Q: The target is a bacterial DUF1108 family protein: MYYKTDDVCQKIINVDGFDFRLRVKKRAYSVEIVVLDHEGNSIDGILVSDENDLYTALDILKQSIYEWIGY

The starting binder is a nanobody: QVQLQESGGGLVQAGGSLRLSCAASAALDSRWSVGWYRQAPGKERAAAAAASGNGATIAADSVKGRFTISRDNAKNTVYLQMNSLKPEDTAVYYCAAARRFSSGGDYWGQGTQVTVSS

A model of the two together, with the target as the first chain:
Amino acid sequence: MYYKTDDVCQKIINVDGFDFRLRVKKRAYSVEIVVLDHEGNSIDGILVSDENDLYTALDILKQSIYEWIGY
Amino acid sequence: QVQLQESGGGLVQAGGSLRLSCAASAALDSRWSVGWYRQAPGKERAAAAAASGNGATIAADSVKGRFTISRDNAKNTVYLQMNSLKPEDTAVYYCAAARRFSSGGDYWGQGTQVTVSS
């Protein structure tokens, strides 16, 4: 995971052979986690408390990824 | 840009229920993530429950099974149903929203006080 700007990090994840981007934006009171497809279109996003919630948030957002793929 | 206004807070006995409402000044479609945060005296503000743009939800472990976030996009309103309330749930509750692809920050309401008496 790397920062492109001060508070934004992106990571490429692979789900069922398709690449997605996980964008994490940390703010004073919240962390926004957004999943994007390979073309940069946002699929879904959620707000959590801090980066410790990242894996739980990803598990939730994977359901939106599966719907995007067509499962 | 959106303005958020909470309502529904108040004093309630332990074991009771409250429903918080968050009215948004603009349409909250699937591009908006929403959540309820709370700040108890002496503690940091933390998420109690959140809903993704597509409707998936998460709740903090301390409120799981007791608090349910929902949203009514037709009414531009986000709700927090709080059941089986405990004194530990006493806090100021804030509604928050963020729009995907926005370079700005997230949006916050003014907060509503919930006080749970034993």
């Amino acid at each position: 995971m790397y920062y492109k700007t001060d508070d934004v990090c992106q990571k490429i994840i692979n789900v069922d052979g398709f690449d997605f981007r996980l964008r994490v934006k940390k703010r004073a009171y919240s962390v926004e986690i957004v999943v994007l497809d390979h073309e940069g279109n946002s699929i879904d996003g959620i707000l959590v408390s801090d980066e410790n919630d990242l894996y739980t948030a990803l598990d939730i957002l994977k359901q939106s990824i599966y719907e995007w793929i067509g499962y | 840009q959106v303005q958020l206004q909470e309502s529904g807070g108040g004093l309630v006995q332990a074991g009771g229920s409250l429903r918080l409402s968050c009215a948004a000044s603009a349409a909250l479609d699937s591009r908006w993530s929403v959540g309820w945060y709370r700040q108890a005296p002496g503690k940091e503000r933390a998420a109690a429950a959140a809903a993704s743009g597509n409707g998936a939800t998460i709740a903090a472990d301390s409120v799981k099974g007791r608090f349910t976030i929902s949203r009514d996009n037709a009414k531009n309103t986000v709700y927090l149903q709080m059941n089986s309330l405990k004194p530990e749930d006493t806090a100021v509750y804030y509604c928050a929203a963020a729009r995907r692809f926005s370079s700005g920050g997230d949006y916050w309401g003014q907060g509503t006080q919930v006080t749970v008496s034993s």

How does it sit on the target?

A: It has no reliably predicted position. Every structure and outcome here is a prediction model's view of the interface, with no laboratory measurement behind it. Residues are numbered sequentially along each chain, rather than by an antibody scheme.

Q: The first trial is A51T/S52F, in the binder's CDR2, where neither residue has defined contacts. True or false: predicted binding falls below that of the start.

A: True, it is plainly worse. The binder remains unplaced, so contacts offer no explanation. The start stays the incumbent, our best design so far.

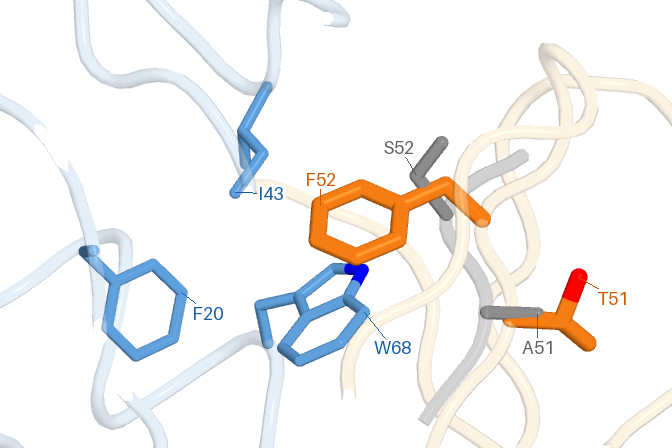
A51T/S52F near target F20, I43 and W68, with the old binder laid onto the new pose; old side chains are gray, new ones orange and target residues blue. Throughout, dashed lines are the polar contacts of just the one model drawn; a bond that most other predictions lack is treated as absent in the text.

Q: R100Y/G104R changes two CDR3 residues with no established partners. Would predicted binding suffer?

A: No, it holds about steady. Y100 lies against target V34, D44 and G45, hydrogen bonding to D44 and the G45 backbone, while R104 finds no lasting partner. The pair is not kept.

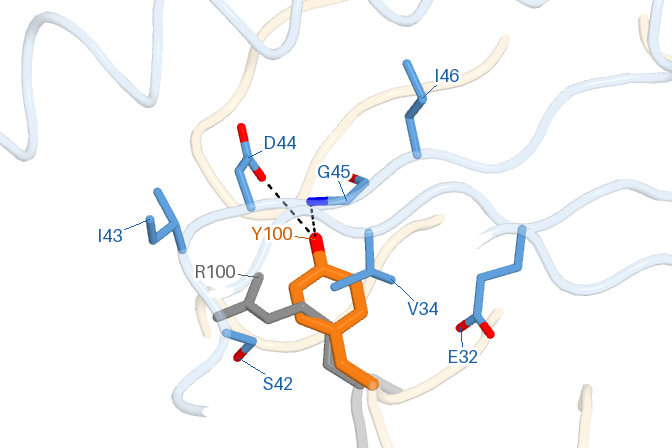
R100Y beside target V34, D44 and G45.

Q: I only have budget for predicted improvements. Does G105L/D106I, at two other CDR3 positions without known contacts, qualify?

A: It doesn't; predicted binding goes down. No dependable pose emerges to show why, and both mutations are dropped.

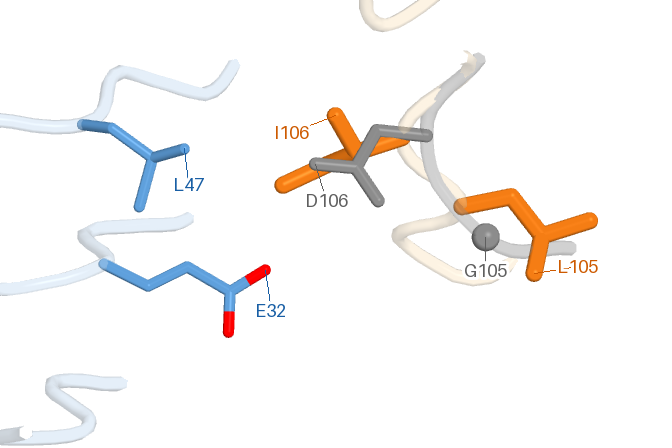
D106I/G105L near target E32 and L47, with the old binder laid onto the new pose.

Q: Does A98V/G105L, again at CDR3 residues with no defined partners, do anything to predicted binding?

A: Not really. These larger hydrophobic side chains leave the placement uncertain, and the start remains the incumbent.

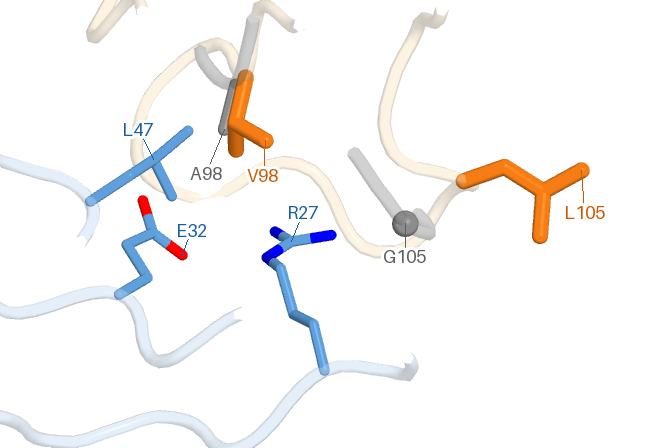
A98V/G105L near target R27, E32 and L47.

Q: The binder's I58, in CDR2, has no assigned contacts either. Is I58W expected to keep, gain or lose binding?

A: To gain, by a large margin. The binder now takes a defined position, with W58 against target V48, D53, T56 and I60 and hydrogen bonded to T56. The broad indole probably anchors it where a target strand meets a helix. This becomes the incumbent.

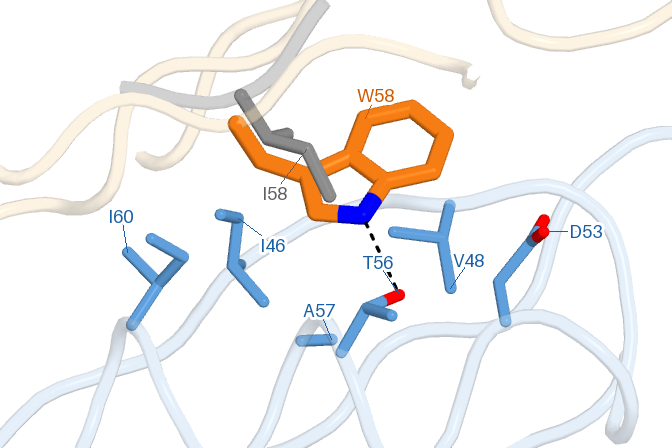
I58W among target V48, D53, T56 and I60.

Q: Next is F101V/D106I in CDR3. F101 rests on target S42. D106 touches target R27, hydrogen bonds to S30 and pairs backbones with Y3. True or false: predicted binding drops.

A: False, it is about the same. V101 has no steady partner and the bonds to Y3 and S30 go, but I106 meets target R27 and L47, and the binder's G104 backbone bonds to R27. Gains may offset losses. Neither mutation is kept.

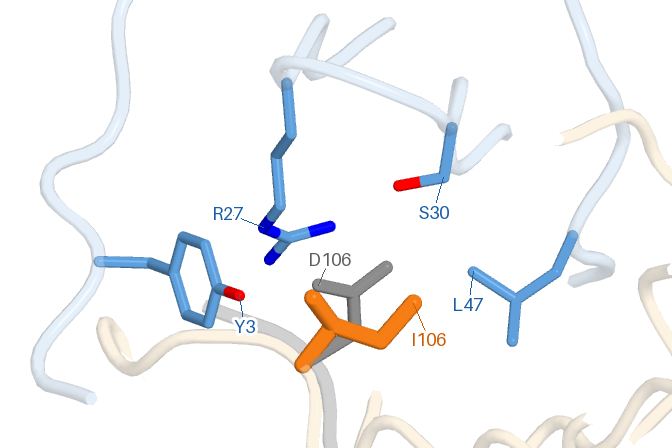
D106I with target Y3, R27, S30 and L47.

Q: In CDR2, A50 touches target I46, while N54 hydrogen bonds to target D44, S64 and the I43 backbone. Would predicted binding suffer with A50K/N54L?

A: Yes, severely, and the pose becomes unreliable. Lysine may be too long and charged for that spot, and leucine cannot make asparagine's side-chain hydrogen bonds. Either could be responsible, and both are discarded.

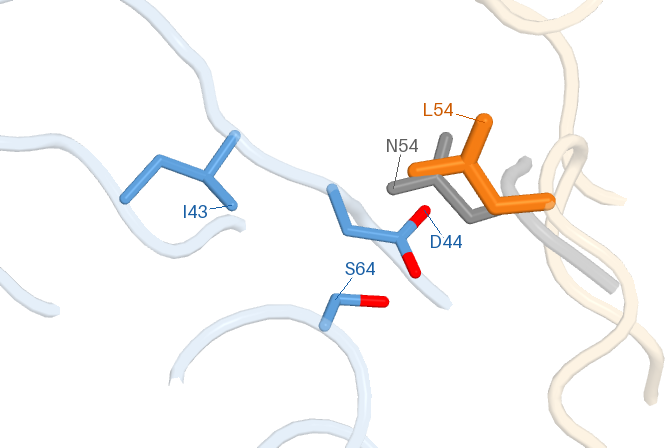
N54L near target I43, D44 and S64, with the variant laid onto the earlier design's pose.

Q: A50T alone replaces that same alanine against target I46. Does it qualify as a predicted improvement?

A: It does, plainly. T50 contacts target L47 and hydrogen bonds to its backbone. The binder's framework shifts too: Y37 and E44 reach target Y29, and Y37 trades a bond to the V48 backbone for one to S30. Binder S33 loses hold of I46. A small hydroxyl-bearing side chain seems to suit this strand's exposed backbone, and T50 joins the incumbent.

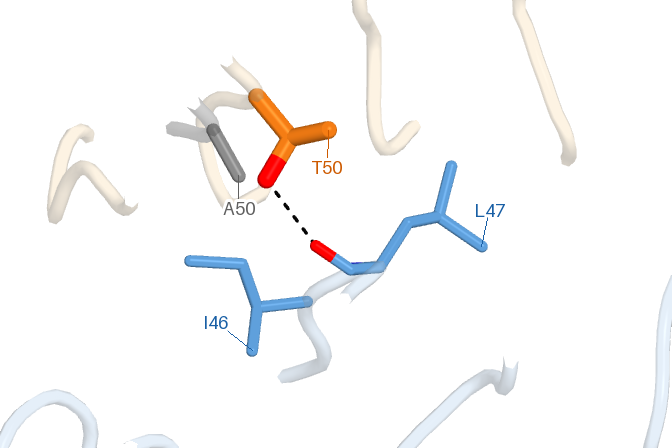
A50T beside target I46 and L47.

Q: The binder's T57, in CDR2, only grazes target I46 and I60. Does T57M do anything to predicted binding?

A: Yes, it weakens it greatly. M57 grazes the same residues, and binder E44 loses target Y29. That hardly explains so large a fall. T57 stays.

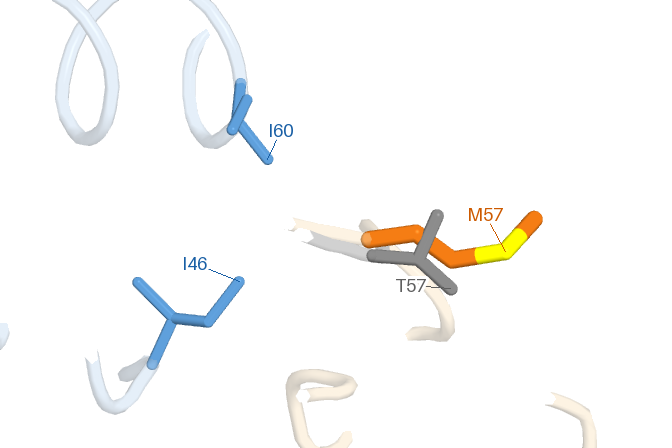
T57M near target I46 and I60.

Q: S33, in CDR1, touches target L47 and bonds to the G45 backbone. R100 lies on target V34, hydrogen bonds to S42 and forms a salt bridge with D44. Should S33T/R100Y keep, gain or lose binding?

A: It is predicted to gain. T33 contacts target I46 and L47 and bonds to the L47 backbone. Y100 covers V34, S42, D44 and G45, bonding to D44 and the G45 backbone. The added methyl and ring may both fit the strands more closely, though their contributions cannot be separated. Both are carried forward.

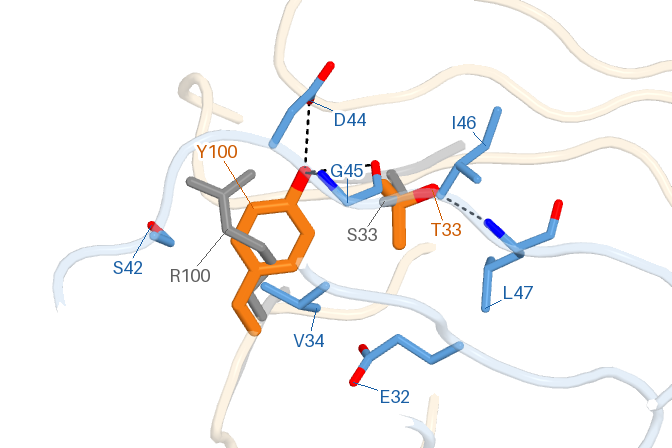
R100Y/S33T with target V34, D44, G45, I46 and L47.

Q: T33F/N54D alters the threonine on target I46 and L47 and the asparagine bonded to I43, D44 and S64. True or false: predicted binding declines.

A: True, and steeply, leaving no trustworthy pose. Phenylalanine may crowd the strand, and aspartate would put a negative charge beside target D44. Either is plausible, and the incumbent stands.

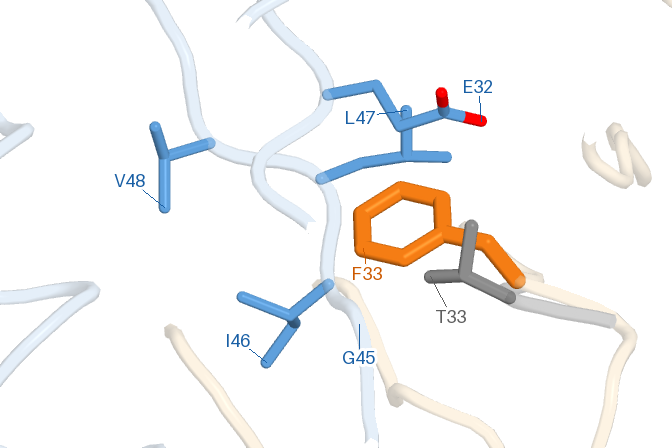
T33F near target G45, I46 and L47, with the variant laid onto the earlier design's pose.

Q: Binder S52 bonds to target D44 and touches I46, and Y100 spans V34, S42, D44 and G45. Would predicted binding suffer with S52Y/Y100Q?

A: Yes, heavily, and the binder loses its defined position. Tyrosine may not fit where serine does, while glutamine gives up a flat aromatic surface. The pair is rejected without showing which matters more.

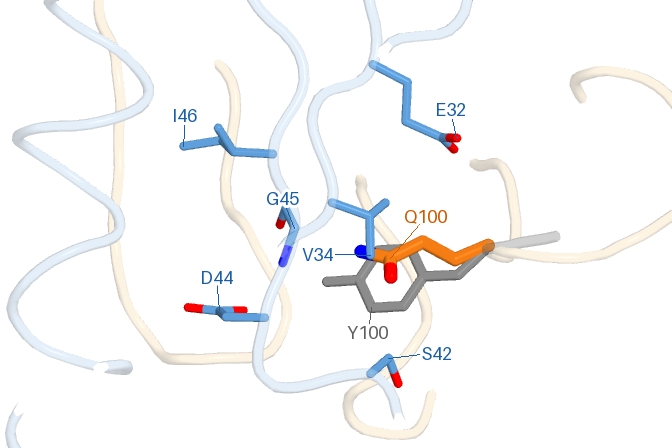
Y100Q near target V34, S42, D44 and G45, with the variant laid onto the earlier design's pose.

Q: T50A removes the binder hydroxyl that bonds to the target's L47 backbone. Is it worth a budget reserved for predicted gains?

A: No, predicted binding falls sharply. A50 returns to target I46, binder Y37 swings from S30 back to V48, and both Y37 and E44 leave target Y29. This mirrors the earlier shift, suggesting that T50 helps set how the whole framework sits. It stays.

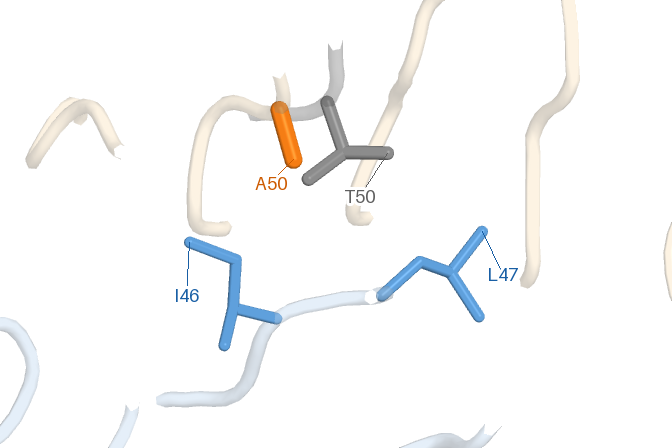
T50A beside target I46 and L47.

Q: In CDR2, A56 only brushes target D44, I46 and I60. In CDR3, A98 touches target R27. Does A56R/A98V affect predicted binding?

A: Yes, it strengthens it. R56 runs along the target helix at I60 and Q63, hydrogen bonds to S64 and forms a salt bridge with E67. V98 adds L47 to its R27 contact. Binder N54 loses its bond to S64, and R99 its backbone bond to R27. Longer reach and fuller packing probably outweigh those losses, though neither mutation gets sole credit. Both enter the incumbent.

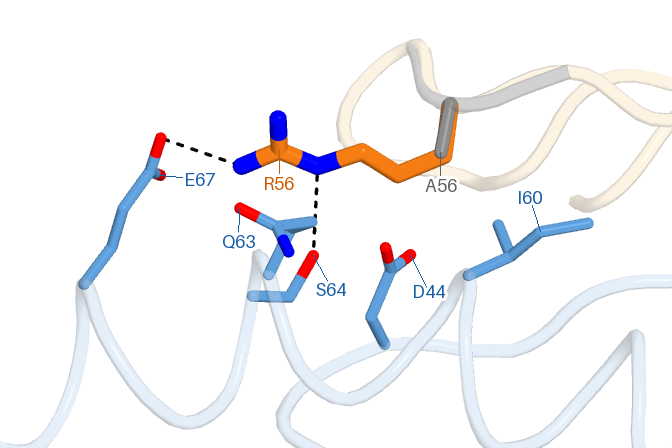
A56R with target I60, Q63, S64 and E67.

Q: With T33 holding target I46 and L47, and T57 just skimming I46 and I60, is T33G/T57Y expected to keep, gain or lose binding?

A: To lose some. G33 scarcely reaches target L47, and Y57 remains marginal. Binder G53 loses its bonds to D44 and G45, and Y100 its bond to D44, although W58 picks up I46 and Y100 picks up E32. The grip on the strand seems looser, and the pair is dropped.

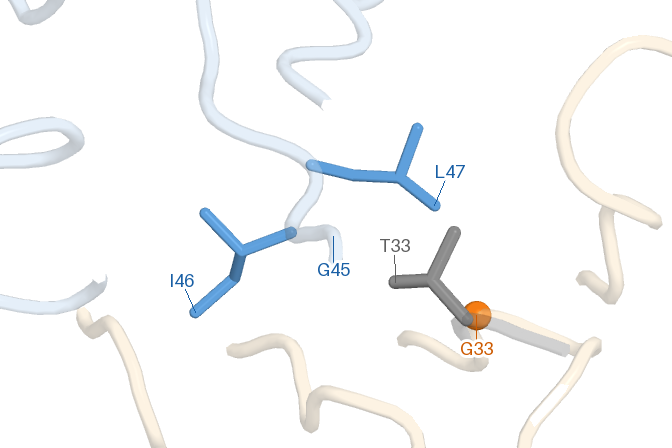
T33G near target G45, I46 and L47.

Q: Y100F removes the binder hydroxyl at a residue bonded to target D44 and the G45 backbone. True or false: predicted binding weakens.

A: False, it is about level. F100 loses those bonds but still covers target V34, S42, D44 and G45, so the ring appears to matter more than the hydroxyl. The incumbent keeps Y100.

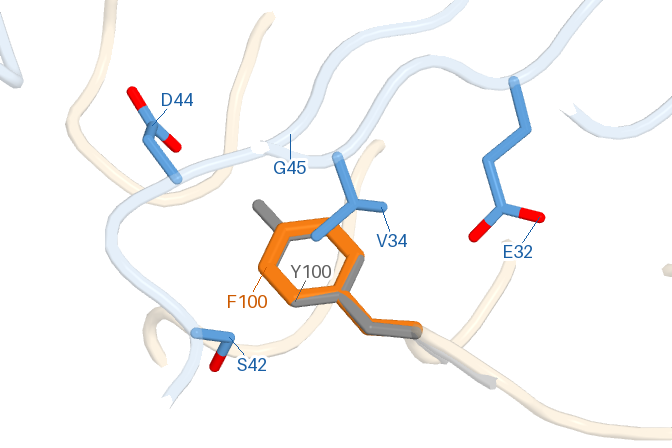
Y100F against target V34, S42, D44 and G45.

Q: Which design is best overall?

A: The one carrying S33T/A50T/A56R/I58W/A98V/R100Y, with a confidently modelled interface and far better predicted binding than the start: QVQLQESGGGLVQAGGSLRLSCAASAALDSRWTVGWYRQAPGKERAAAATASGNGRTWAADSVKGRFTISRDNAKNTVYLQMNSLKPEDTAVYYCAAVRYFSSGGDYWGQGTQVTVSS

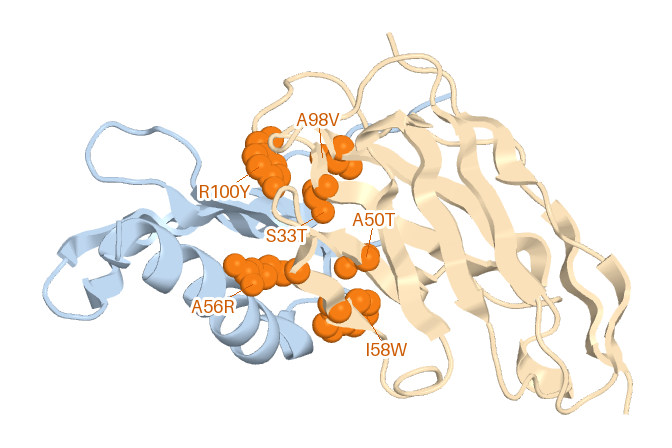
The final complex, with the target pale blue, the binder pale orange and side chains that differ from the start as orange spheres.

Q: What does this target want from a binder?

A: The predictions favor small polar residues along the target's D44 to L47 strand. Binder T33 and T50 bond to the L47 backbone, while S52, G53 and N54 engage D44 and its neighbors.

Larger side chains suit the flanks: tryptophan at binder position 58 against target V48, D53 and I60, and tyrosine or phenylalanine at 100 over V34 and G45. Arginine at 56, reaching target E67, and valine at 98, against R27 and L47, are favored as a pair. The binder's framework also contributes around target Y29.

The predictions disfavor alanine at binder position 50 and methionine at 57. With less certainty, since these come from paired mutations, they also argue against bulky residues at 33, 50 or 52, glycine at 33, and leucine or aspartate in place of N54.